The target is a family M28 peptidase from the Flavobacteriaceae. Its binding site combines a short, hydrophobic helical stretch with nearby loops rich in polar and charged residues.

Target sequence: MKSTLFLIPSFILLSLFELEAQVDPVFLEEMLPFQKEVIAKLCGKSEISNGMFLTQRASPEEREITAGYLSNSLTAIGWKLENHHYKATNGNPFLDLILEPMQGINVAAVLPATILSDTYVVFGSHYDTERGSPGAIDNATGIALCLSVARQLKQLENRKFNFMLVFFDQEEDNEVGSRAYAKMLKTTQKNIHSVHTIDMVGWDNDNNKGVELELPAPELERLYNSVAQQLKIPVYRTKVSSSDHKSFIDQGFKALGISEEYVKRDSTPYYHTPKDTYDTVNFEYLSDTSYFIFNVFKTLLQ

Starting minibinder: LEDLIRRFRRFLRESVERGLDTREGRRRLRRGILANADEFAREGDEDDDEEDAETKRAFARQAREFRATLSDFDIRRIRNSF

Every structure and binding change here is a computational prediction, and none has been observed in an experiment.

Binder residues run up to 82, so all higher numbers belong to the target. Initially, the binder's first and third helices cover Phe94, Leu97 and Ile98, while its fourth lies along Leu95, Leu99 and the loops. Each round modifies the reference, meaning the best design so far.

Round 1 swaps Ala63 to Lys, and predicted affinity falls. The alanine, in the third helix, sits against the target's Phe94, whereas lysine finds no steady partner. Binder Ile33 picks up Phe94, but Ile5 loses Leu97 and Phe66 loses Leu95. A long, charged side chain probably fits poorly beside this hydrophobic patch.

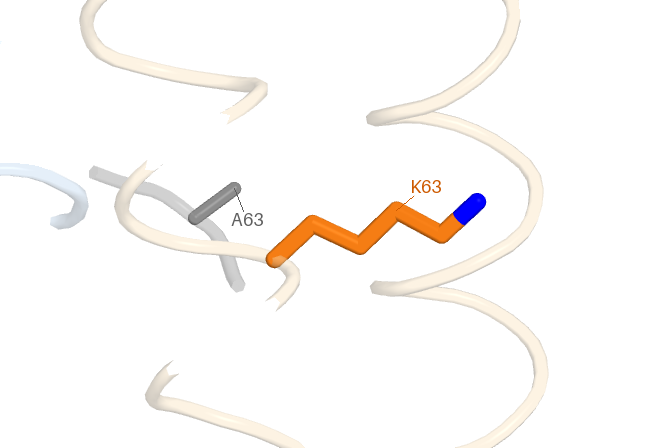
Ala63 to Lys, with the old side chain gray and the new one orange; target residues, blue in the close-ups, are too distant to appear here. Each close-up shows one of several predicted models, with close polar atoms joined by dashes; the discussion ignores those that don't recur across predictions.

Round 2 changes Ser81 to Tyr, near the end of the fourth helix. The design ranks far higher and becomes the reference. Both residues touch the target's Leu99, but an aromatic ring plausibly covers it more fully. Neighbors adjust too: binder Arg77 trades its salt bridge with Asp96 for one with Asp173, which Asn80 now also touches.

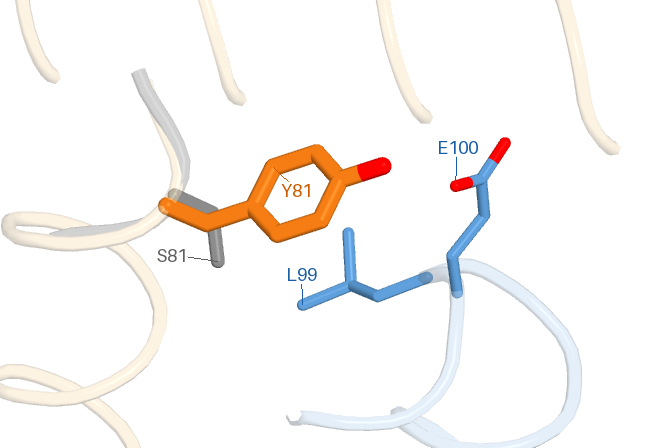
Ser81 to Tyr, with target residues Leu99 and Glu100.

In round 3, Phe73 to Tyr is expected to reduce affinity sharply. Phenylalanine rests on the target's Gly91 and Asn174, while tyrosine lies against Asp173 and Asn174. The salt bridges from binder Arg77 to Asp173 and Arg79 to Glu130 disappear, though Arg77 regains Asp96. Accommodating the extra hydroxyl may disturb the fourth helix's polar contacts.

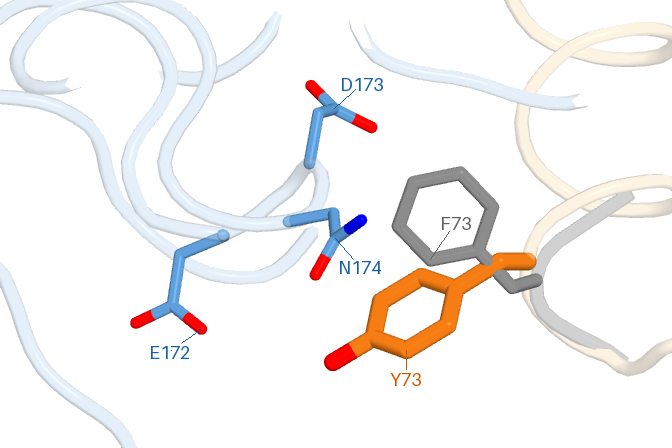
Phe73 to Tyr, beside the target's Glu172, Asp173 and Asn174.

Round 4 pairs Arg9 to Lys with Ile78 to Leu. Predicted affinity rises, and both swaps carry forward. In the first helix, arginine only grazes Ile98, and lysine grazes Ile98 and Leu99. In the fourth, leucine touches Leu95 more lightly than isoleucine does. These contacts do not explain the gain, and neither swap can be credited alone.

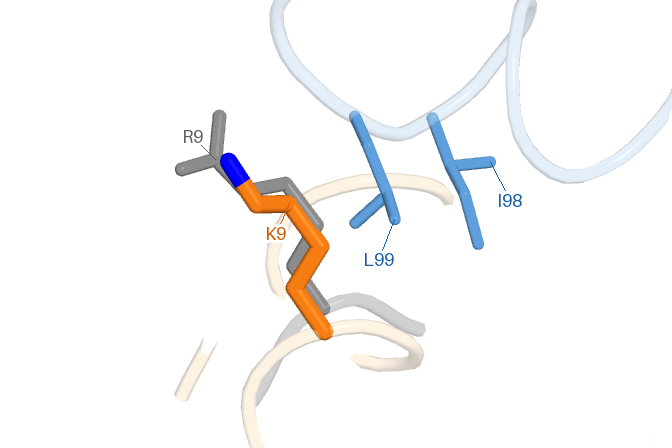
Arg9 to Lys, near the target's Ile98 and Leu99.

With Arg76 to Phe, round 5 is expected to be a much weaker binder. The arginine hydrogen-bonds to the target's Asn174; phenylalanine cannot, and leans on Glu130 instead. The binder shifts, with Phe73 losing Asn174 and Asp74 losing its hydrogen bond to Asn92. This acidic, polar corner seems ill suited to a bare ring.

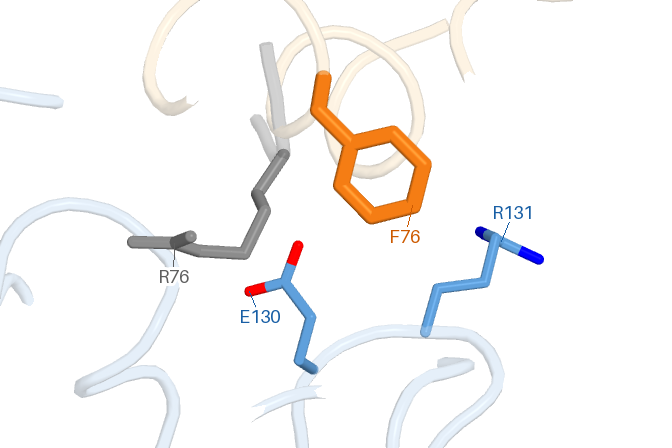
Arg76 to Phe, with target residues Glu130 and Arg131.

Round 6 combines Arg77 to Met and Asn80 to Phe, and ranks far lower. In the reference, Arg77 hydrogen-bonds to Asn90, lies along Leu95 and Met102, and pairs with Asp173. Asn80 makes backbone-mediated hydrogen bonds with Arg131 and Glu172. The variant cannot be placed reliably on the target. Losing both polar side chains is a likely cause, but their shares are unknown.

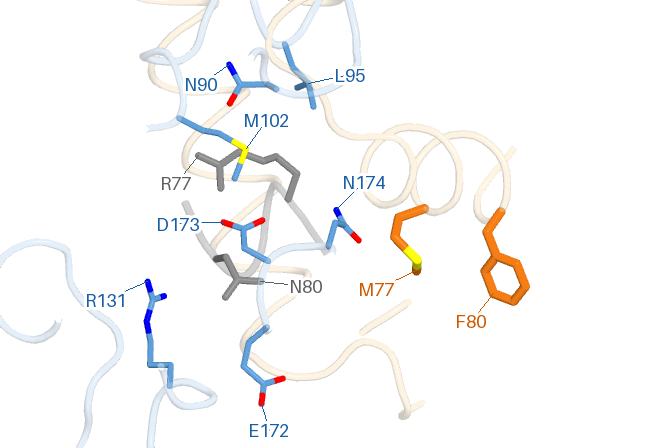
Arg77 to Met and Asn80 to Phe, overlaid on the reference pose near the target's Asn90, Leu95, Met102, Arg131 and Asp173.

Round 7 makes the swaps Arg76 to Met and Arg77 to Glu, and predicted affinity falls steeply. Methionine gives up the Asn174 hydrogen bond and just brushes Glu130. Glutamate loses the arginine's contacts, only skimming Glu172 and Asn174, and the binder changes position. Removing positive charge while adding negative charge is probably costly beside these acidic target loops.

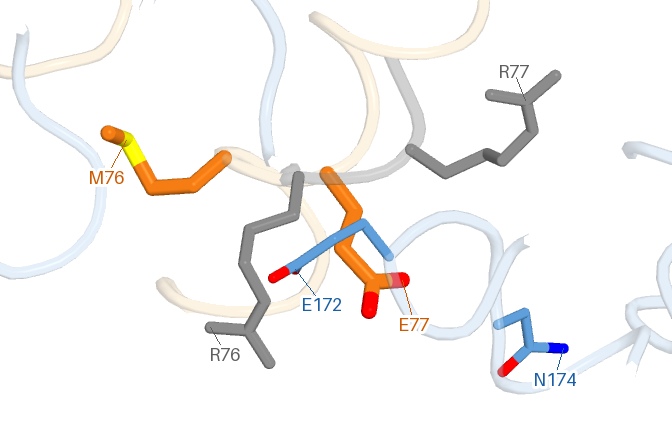
Arg76 to Met and Arg77 to Glu, with the target's Glu172 and Asn174.

Glu50 to Asp and Phe73 to Pro come together in round 8. The pair is expected to enhance affinity, giving a new reference. Position 50, in the third helix, has no lasting target contact either way. Proline gives up the ring's packing on Gly91 and Asn174 but keeps the backbone hydrogen bond to Asn174. Its rigidity may steady the start of the fourth helix, although the gain belongs to the pair.

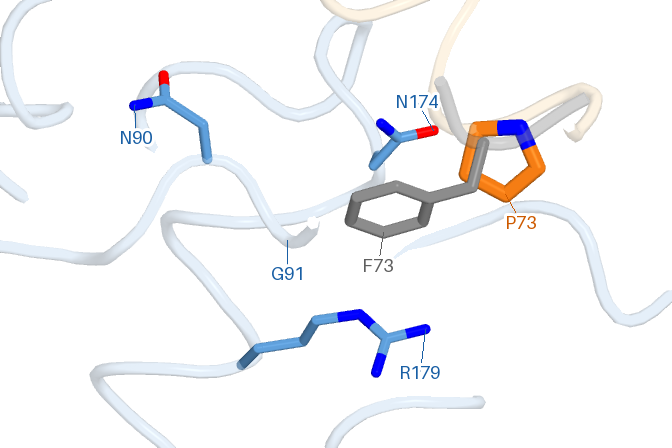
Phe73 to Pro, among target residues Asn90, Gly91, Asn174 and Arg179.

Round 9 tries Pro73 to Leu with Phe82 to Met, and the result ranks much lower. Leucine touches Asn174 but lacks the backbone hydrogen bond, and binder Arg76 loses its own bond to that residue. At the binder's tip, Phe82 sits on Leu99 and makes a backbone hydrogen bond with Arg131, while methionine hardly reaches Leu99 and drops the bond. Either swap could be responsible.

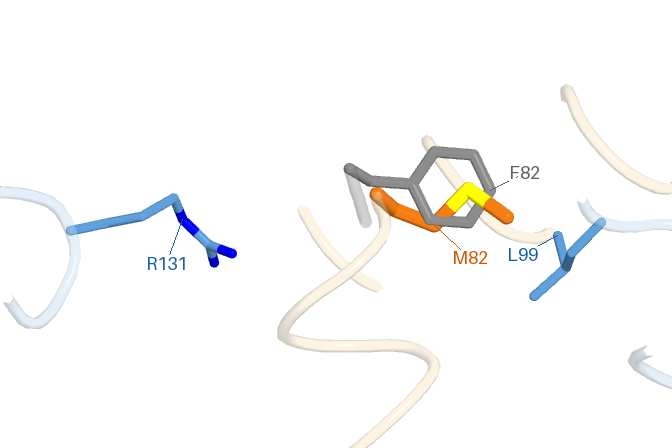
Phe82 to Met, with the target's Leu99 and Arg131.

In round 10, Phe82 to Leu lowers predicted affinity greatly. Leucine still meets Leu99, but the Arg131 hydrogen bond goes, as do the links from binder Pro73 to Asn174 and Arg77 to Asp173. Hydrophobicity alone seems insufficient here; the ring's size and shape may help seat the whole fourth helix.

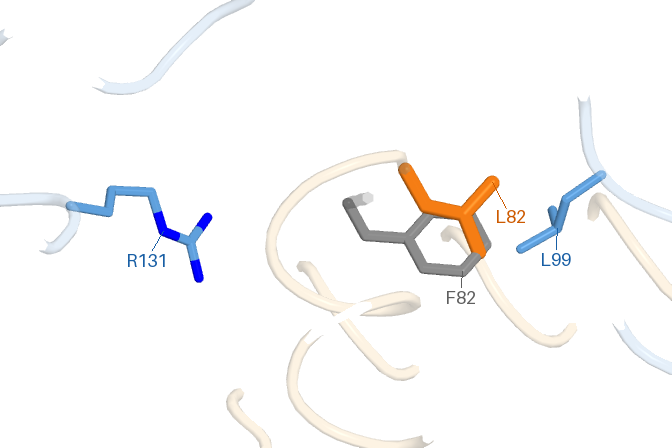
Phe82 to Leu, beside target residues Leu99 and Arg131.

Round 11 takes Phe59 to Tyr and is expected to be a far weaker binder. From the third helix, phenylalanine contacts the target's Phe94, Leu97 and Ile98, whereas tyrosine keeps only Leu97. The hydroxyl is presumably hard to bury among these nonpolar side chains, pushing the ring out of place.

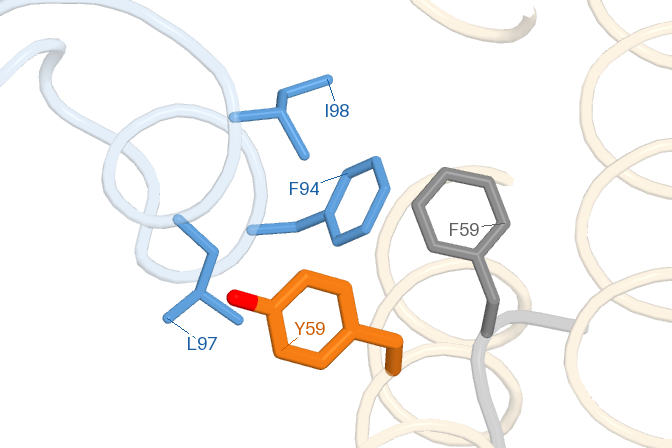
Phe59 to Tyr, with the target's Phe94, Leu97 and Ile98.

Round 12 introduces Phe8 to Ala and Phe66 to Glu, and predicted affinity drops heavily. Alanine, in the first helix, keeps Ile98 but loses Phe94. Glutamate, in the third, abandons Asn92, Phe94 and Leu95 for Pro93. Binder Leu12 and Ile33 move onto the patch but apparently cannot replace the rings, whose separate contributions remain unresolved.

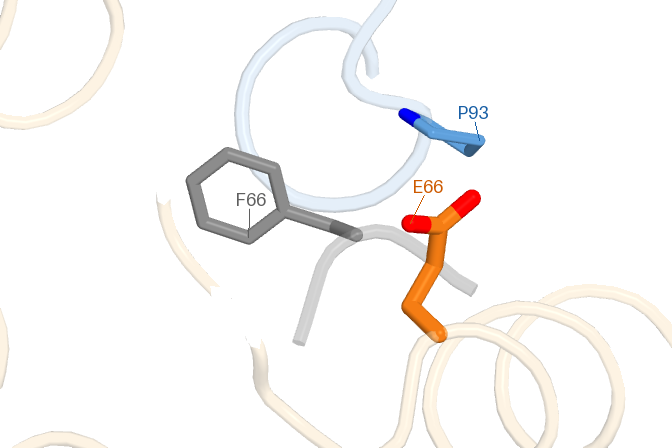
Phe66 to Glu, next to the target's Pro93.

Pro73 to Asp, in round 13, ranks lower. Aspartate preserves the backbone hydrogen bond to Asn174 and also packs against that residue, so lost contacts do not account for the result. Greater backbone flexibility, or a negative charge near the target's Glu172 and Asp173, might.

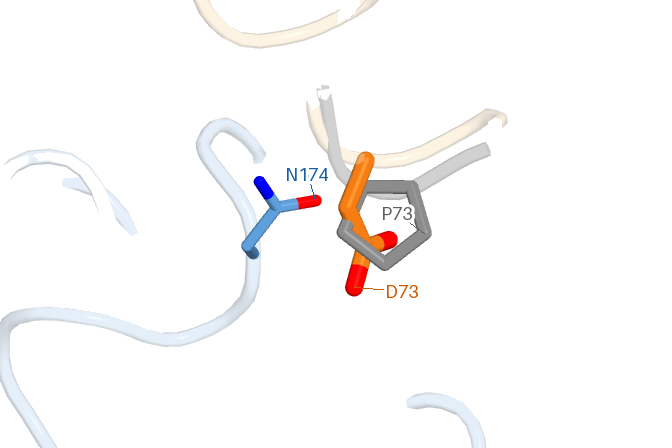
Pro73 to Asp, with target residue Asn174.

Round 14 changes Phe59 to Leu, which is expected to reduce affinity substantially. Like tyrosine, leucine holds on to Leu97 but loses Phe94 and Ile98. It is nonpolar but probably too small to span the patch. Together, the swaps suggest that this position needs both reach and a fully hydrophobic side chain.

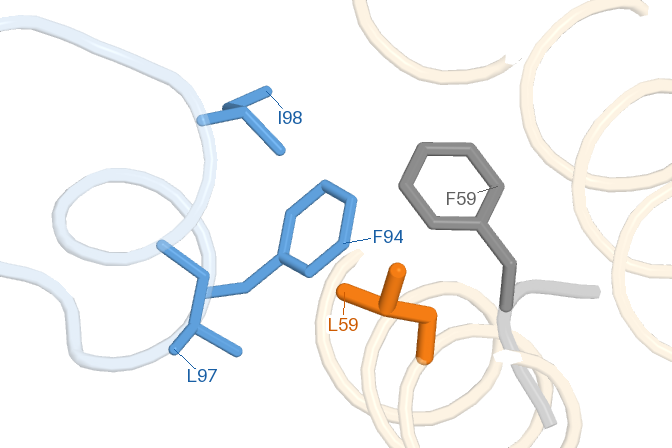
Phe59 to Leu, facing the target's Phe94, Leu97 and Ile98.

In round 15, Asn80 to Thr joins Phe82 to Arg, and the design ranks far lower. The original residues tie the binder's tail to Leu99, Arg131, Glu172 and Asp173, but the variant has no trustworthy pose from which to read contacts. Threonine may be too short for asparagine's role, and arginine may suit neither nonpolar Leu99 nor positive Arg131.

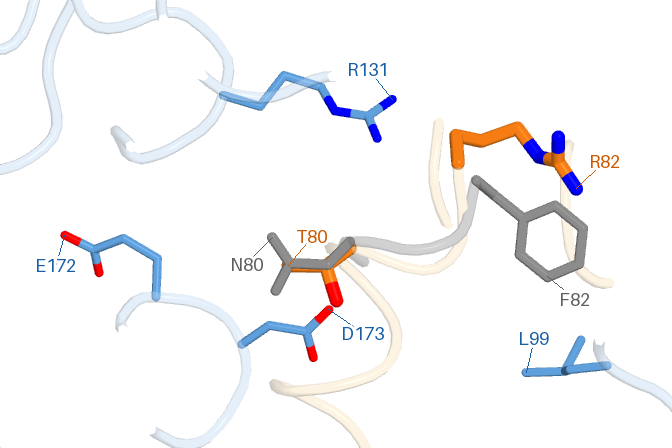
Asn80 to Thr and Phe82 to Arg, overlaid on the reference pose near the target's Leu99, Arg131, Glu172 and Asp173.

The best design overall is the round 8 reference, carrying Arg9 to Lys, Glu50 to Asp, Phe73 to Pro, Ile78 to Leu and Ser81 to Tyr. It ranks far above the start and has a confidently predicted interface, in which Tyr81 also hydrogen-bonds to the backbone of the target's Glu100.

Final sequence: LEDLIRRFKRFLRESVERGLDTREGRRRLRRGILANADEFAREGDEDDDDEDAETKRAFARQAREFRATLSDPDIRRLRNYF

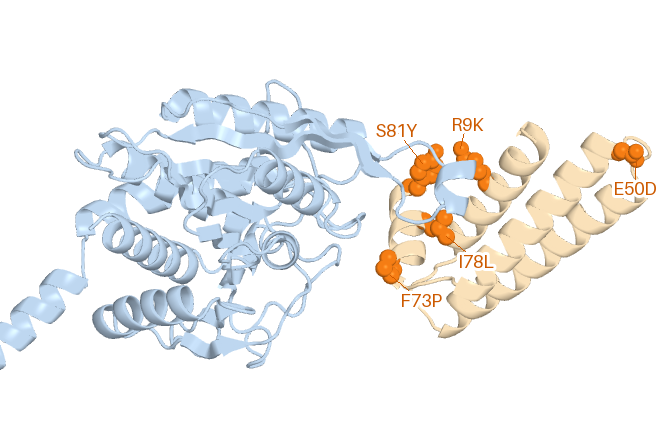
The final complex, with the target pale blue, the binder pale orange and side chains that differ from the start as orange spheres.

Against this target, the predictions favor aromatic cover for the hydrophobic stretch. Binder Phe8, Phe59 and Phe66 surround Phe94, with a small Ala63 beside them, while Tyr81 and Phe82 cover Leu99. The evidence is clearest at 59, 81 and 82, where single swaps isolate the effect.

Along the loops, they favor polar partners on the binder's fourth helix: Asp74 for Asn92, Arg76 for Asn174, Arg77 for Asn90 and Asp173, Arg79 for Glu130, and Asn80 for Arg131 and Glu172. Proline is the preferred residue at 73, though it arrives with a second swap.

The predictions argue against lysine at 63, tyrosine at 59 or 73, and leucine in place of the rings at 59 or 82. They also disfavor hydrophobic or acidic replacements for the arginines at 76 and 77, with the caveat that position 77 only ever changes alongside another.